Biochemist: One target arginine sits amid a cluster of binder aspartates. The target is a Complex 1 LYR protein domain-containing protein from Streptophytina, and the design is a 92-residue minibinder.

Target: MKPALQLYRRIIRVSRRLPEDAVNYYRQYAKENFVTFMDESDPDRILDLIKRGVDHTKWVLRKYEIDGQAAADLEGFLGANVANS

Starting binder: MKKETKLVKRIIFLLVLDAYDIAFHLADSLNDDEVVDEVDDRMDRLDDALESYVEKIKNAESKEELYRYLGEFLDEVIENFRKILEIIRKRR

Predicted complex (target, then binder):
Amino acid sequence: MKPALQLYRRIIRVSRRLPEDAVNYYRQYAKENFVTFMDESDPDRILDLIKRGVDHTKWVLRKYEIDGQAAADLEGFLGANVANS
Amino acid sequence: MKKETKLVKRIIFLLVLDAYDIAFHLADSLNDDEVVDEVDDRMDRLDDALESYVEKIKNAESKEELYRYLGEFLDEVIENFRKILEIIRKRR
């Protein structure tokens, strides 16, 4: 669960770059997903959910033409969590 | 029991999610990226506390112990907000 919480913090930070109406929608979407899956205990399922969250965030960043550094930082975070599994 | 342990663990994770939301809302109000960075660094201390209390809760042997740990974690959350408010007061 700690990596999922760290992903949520990263999502909050990168979402600041979105238009105001998109910020609220994306943050609510992200939080609802974390609350839905907070009881998940299977490490493989947790990692899959983190990967999906990173992929969705990258898609949002691309949609709003946010520079590639934010997406690269998310891939680095994901890579570190995969390697440590 | 396992049910109470799961409940307390769920509560502390929810507290952390809400603490992040409140902390960044406060930091965003100043429209200052340095404040946001400083608040984010402060959240690392709350993450450390969470990791510690997850272990204590897993090893708790009674309901009384579980609720004591929950109260102690609430104290950590409150102290973390005091530190965040100090960061914000400096920038007023």

Structural biologist: That is target R9, facing D40, D44 and D47 on the binder's second helix. The binder's first helix lies along target L5, Y8 and I12. Every structure and outcome here is predicted, with no binding measured.

Biochemist: The first round changes binder F to R at position 24 and D to Y at position 37. Is that a gain-of-binding variant?

Structural biologist: No, it is predicted to lose binding. R24 still lies against target I12 and R13 but brings positive charge near target R16, while Y37 gives up the salt bridge to R13. Either could hurt on so basic a surface.

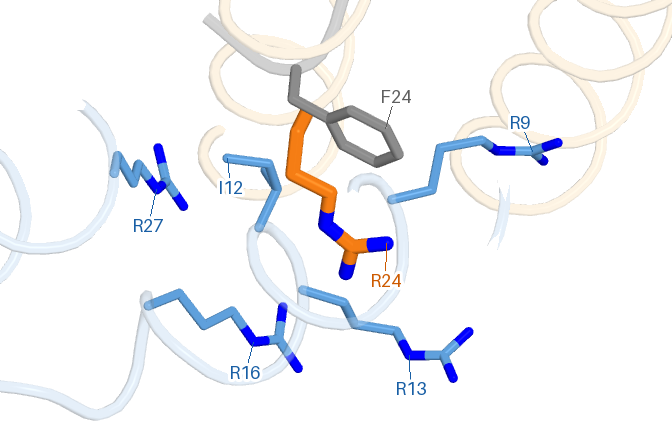
F to R at position 24 near target I12, R13 and R16, with the old side chain gray, the new one orange and target residues blue. Throughout, dashed lines are the polar contacts of just the one model drawn; some don't hold up in repeat predictions, and the text doesn't count them.

Biochemist: Would D to Y at position 47 with L to K at position 50 loosen the hold?

Structural biologist: Yes, the modelled hold loosens. Position 47 trades its salt bridge with target R9 for contact with target M1, K2 and L5, apparently a poor exchange. L50 only grazed L5, and K50 finds no lasting partner.

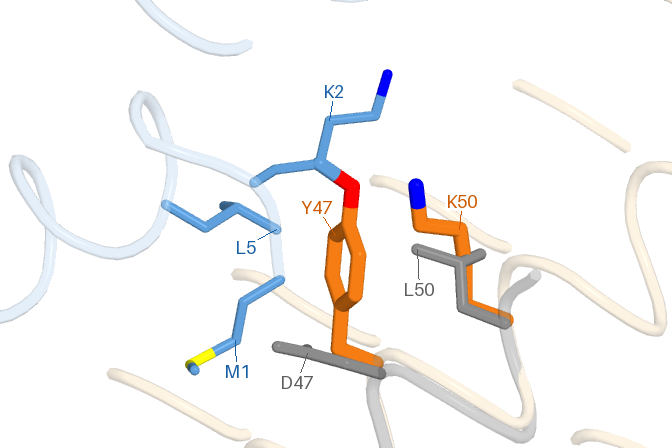
D to Y at position 47 and L to K at position 50 near target M1, K2 and L5, with the old binder overlaid on the new pose.

Biochemist: How would you categorise L to R at position 14 with L to F at position 17?

Structural biologist: Affinity-enhancing, by prediction, so this becomes the parent sequence. Position 14 leaves target M38 for V35 and a salt bridge with E32. F17 keeps the leucine's contacts with target L5 and Y8 and adds K31, F34 and V35. Either substitution could be responsible.

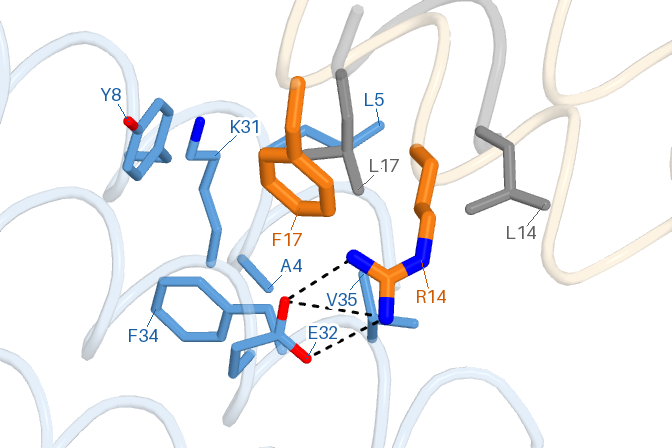
L to R at position 14 and L to F at position 17, with target Y8, K31, E32, F34 and V35.

Biochemist: How would binding shift with F to S at position 17?

Structural biologist: It is predicted to strengthen, and S17 is carried forward. Serine gives up target L5 and V35, stays against Y8, K31 and F34, and hydrogen-bonds to K31. Binder R10 also gains a salt bridge with target D39, though R14 loses its own with E32. A small polar residue may fit better beside the lysine.

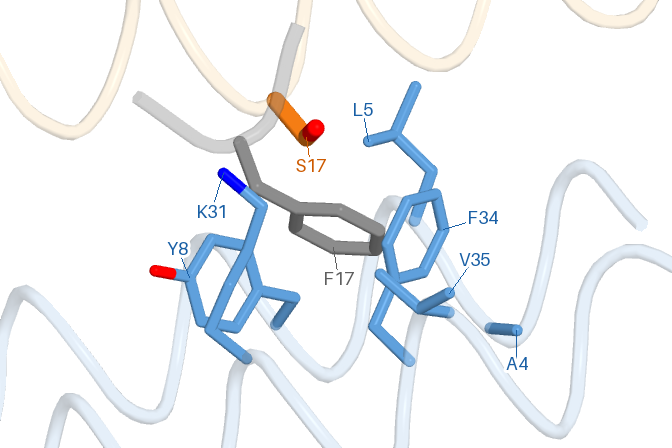
F to S at position 17, with target Y8, K31 and F34.

Biochemist: Do R to Q at position 10 and R to P at position 14 gain binding?

Structural biologist: No, the predicted loss is large, and the binder sits differently. R10's contacts with target M38 and D39 disappear, as does R14's with target V35. Proline may also distort the first helix.

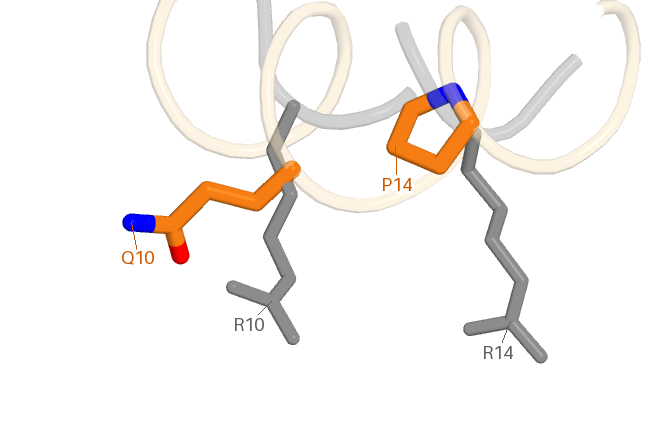
R to Q at position 10 and R to P at position 14, with the old binder overlaid on the new pose and no target residue near enough to draw.

Biochemist: Would you expect D to N at both positions 21 and 40 to loosen the hold?

Structural biologist: Yes, greatly, in the prediction. N21 still hydrogen-bonds to target Y8, and N40 to target R9, but the salt bridges from 21 to K31 and from 40 to R9 and R13 are gone. With shape nearly preserved, charge is the likely cause.

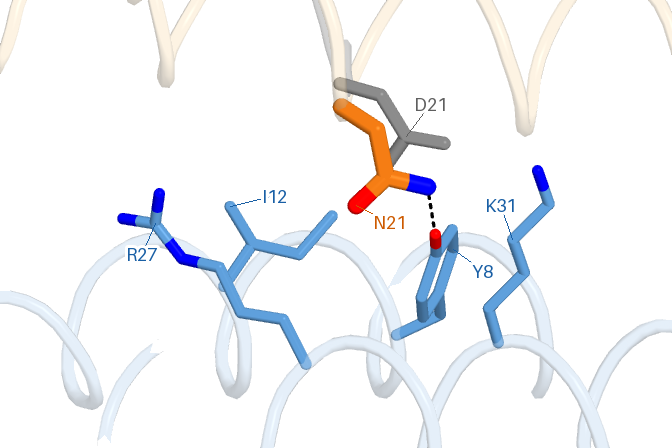
D to N at position 21, with target Y8 and K31.

Biochemist: Where does D to S at position 28 fall?

Structural biologist: It is computed to be affinity-reducing. D28 pairs with target R16 and R27, whereas the short, neutral serine holds neither. Binder F24 picks up contact with both arginines, apparently without compensating.

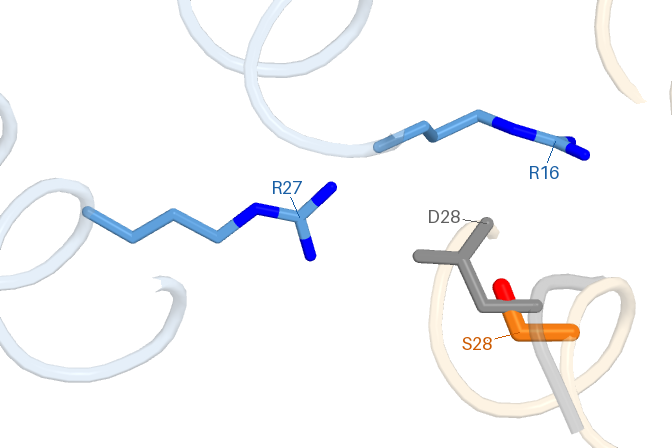
D to S at position 28, with target R16 and R27.

Biochemist: What happens with F to L at position 24 and D to L at position 37?

Structural biologist: Predicted binding weakens sharply. L24 keeps target I12 and adds R13, but L37 cannot replace the salt bridge to R13. Farther off, binder R10 loses target M38 and D39, so the damage may extend beyond the substituted positions.

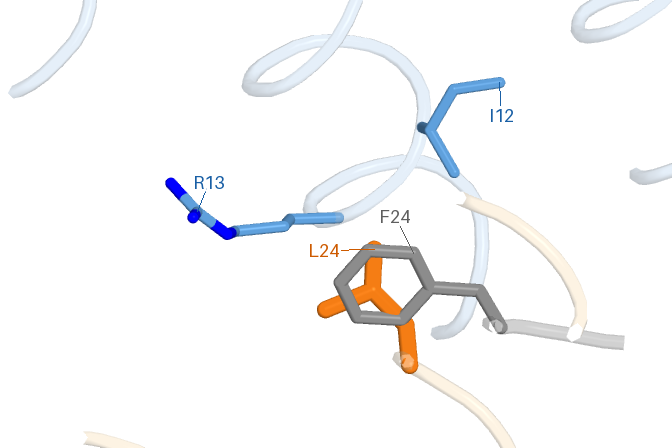
F to L at position 24, with target I12 and R13.

Biochemist: Should V to W at position 36 with D to E at position 37 count as gain-of-binding?

Structural biologist: Yes, it gains predicted binding and becomes the parent sequence. The partners are unchanged: target R13 and R16 for position 36, and a salt bridge to R13 for 37. Tryptophan offers arginines a broad aromatic face and glutamate reaches farther, but their contributions cannot be separated.

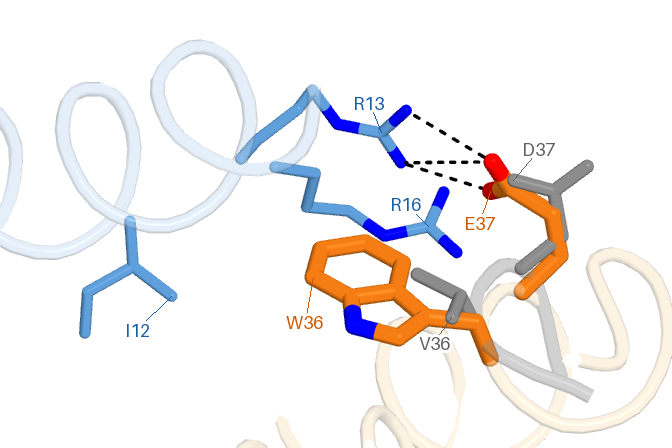
V to W at position 36 and D to E at position 37, with target I12, R13 and R16.

Biochemist: Does D to V at position 40 loosen the hold?

Structural biologist: Yes, the expected loosening is large. Valine rests against target R9 but loses the salt bridges to R9 and R13 and the backbone hydrogen bond with R9. As a lone substitution, it argues directly for an acid here.

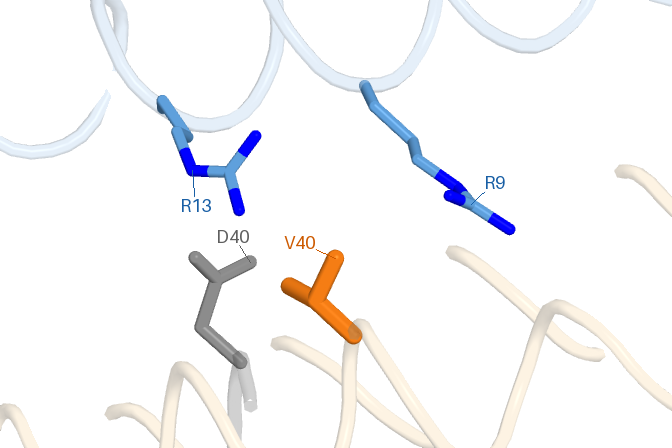
D to V at position 40, with target R9 and R13.

Biochemist: How do you classify F to D at position 13?

Structural biologist: Strongly affinity-reducing, as modelled. F13 covers target M1, K2 and L5, and with aspartate the binder has no reliable placement. A carboxylate probably suits this largely nonpolar patch poorly.

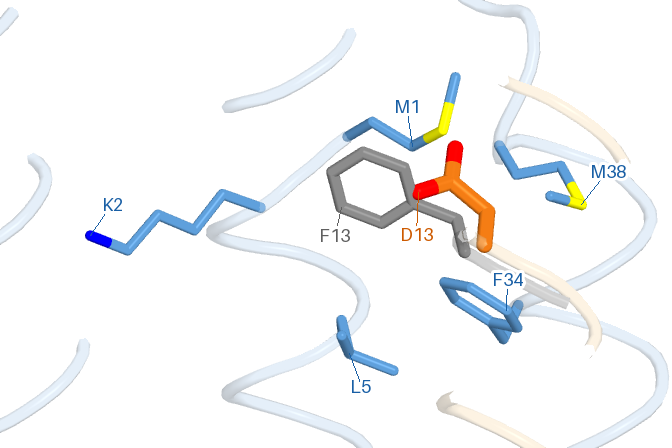
F to D at position 13, overlaid on the parent's pose, with target M1, K2 and L5.

Biochemist: How would binding respond to F to L at position 24 with M to L at position 43?

Structural biologist: It is predicted to weaken greatly. L24 still meets target I12, and L43 lies against target R9, which methionine only brushed. Those contacts don't explain the drop. Both variants with L24 fare badly and lose binder F13's contact with target L5, but neither isolates it.

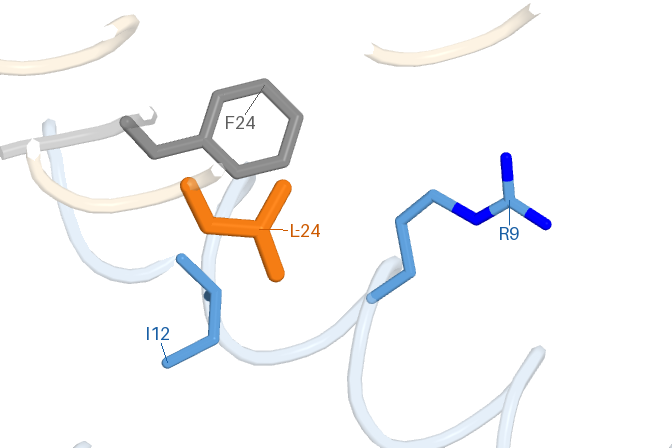
F to L at position 24, with target R9 and I12.

Biochemist: Is binding gained with R to A at position 14 and E to P at position 37?

Structural biologist: No, the model shows a large loss. Alanine removes a positive charge near target K31 but also the contact with V35. Proline forfeits the salt bridge to target R13 and may disrupt the second helix.

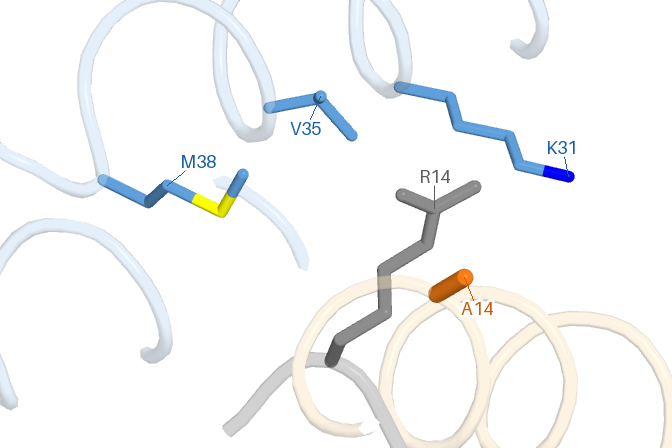
R to A at position 14, with target K31, V35 and M38.

Biochemist: Would Y to K at position 20 with E to P at position 37 loosen the hold?

Structural biologist: Yes, severely by prediction, leaving no trustworthy binding arrangement. Y20 spans target L5, Y8, R9 and I12, and lysine would put positive charge near R9. Proline again removes an acidic partner for target R13, so the blame may be shared.

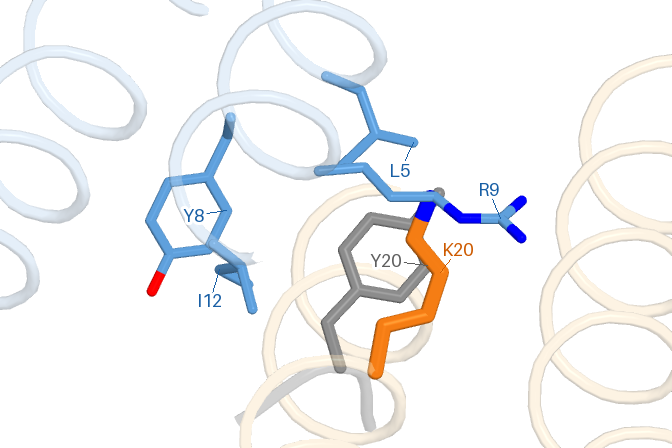
Y to K at position 20, overlaid on the parent's pose, with target L5, Y8, R9 and I12.

Biochemist: Which category fits F to S at position 13?

Structural biologist: Affinity-reducing, by a wide predicted margin. The binder shifts, and serine merely skims target M38 instead of covering M1, K2 and L5. Since serine is neutral, this and the aspartate result point to the loss of a large nonpolar side chain.

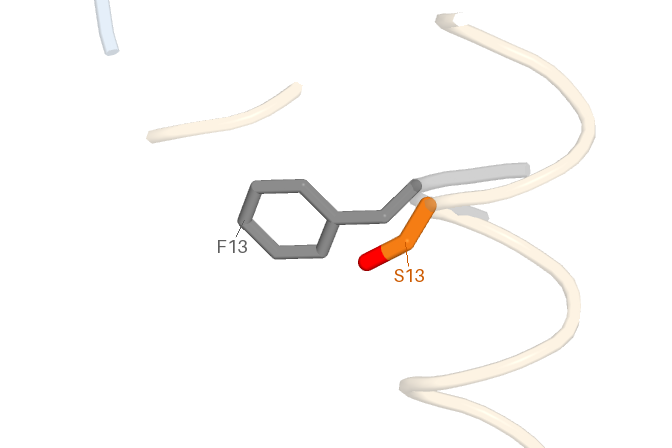
F to S at position 13, with the old binder overlaid on the new pose and no target residue near enough to draw.

Biochemist: Which way does binding move with D to Q at position 40 and E to D at position 51?

Structural biologist: It is expected to fall steeply. Q40 hydrogen-bonds to target R9 and R13 but forms no salt bridges. The shorter D51 loses its salt bridge to target K2. Every neutral replacement at 40 fares badly, though position 51 may contribute here.

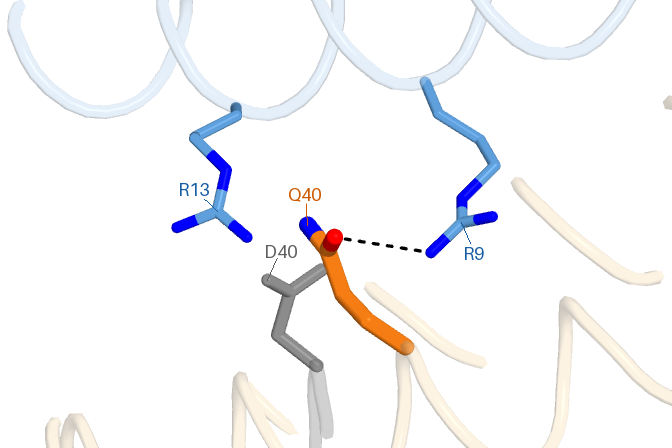
D to Q at position 40, with target R9 and R13.

Biochemist: Is Y to M at position 20 a gain-of-binding variant?

Structural biologist: No, it loses predicted binding. Methionine keeps target L5, Y8 and R9 but misses I12, and binder F13 moves off target M1 and K2. The broad ring seems to fill this space better.

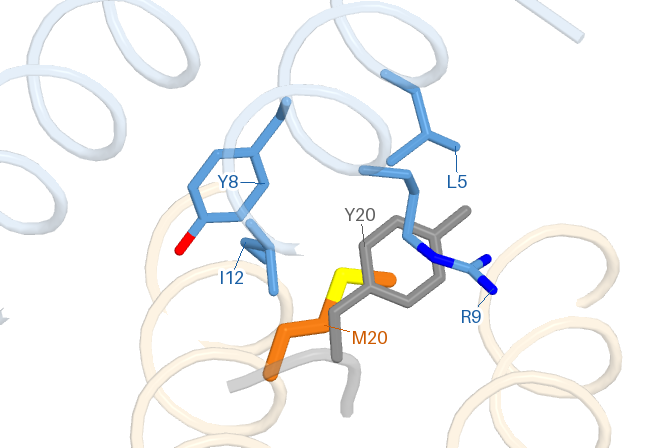
Y to M at position 20, with target L5, Y8, R9 and I12.

Biochemist: Which design comes out best overall?

Structural biologist: The parent from round nine, carrying R14, S17, W36 and E37. It has a confidently modelled interface and far better predicted binding than the start.

Final binder: MKKETKLVKRIIFRLVSDAYDIAFHLADSLNDDEVWEEVDDRMDRLDDALESYVEKIKNAESKEELYRYLGEFLDEVIENFRKILEIIRKRR

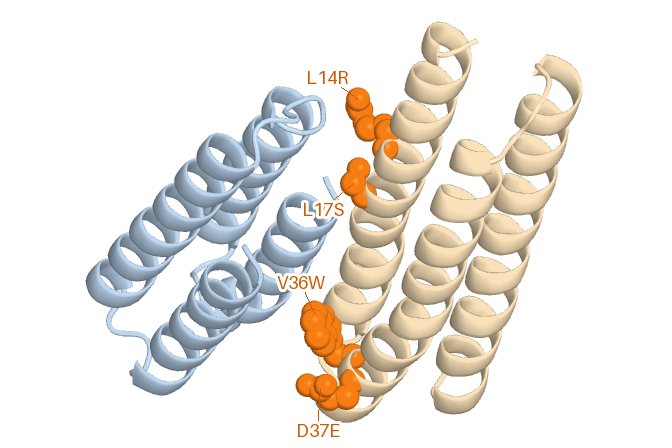
The final complex, with the target pale blue, the binder pale orange and side chains that differ from the start as orange spheres.

Biochemist: So what does this target want from a binder?

Structural biologist: The predictions favor an aromatic centre bordered by acids. Binder F13 covers target M1, K2 and L5, and Y20 spans L5 to I12. At 17, serine is preferred to phenylalanine. Binder D40 should face target R9 and R13, and D28 should face R16 and R27.

Evidence from paired substitutions is less direct. It supports binder R10 and R14 near target D39 and V35, F24 against I12, W36 against R13 and R16, and acids at 21, 37, 47 and 51 opposite K31, R13, R9 and K2, respectively. The predictions disfavor neutralising those acids, shrinking the aromatics at 13, 20 or 24, adding positive charge beside the target's arginines, and putting proline in either helix.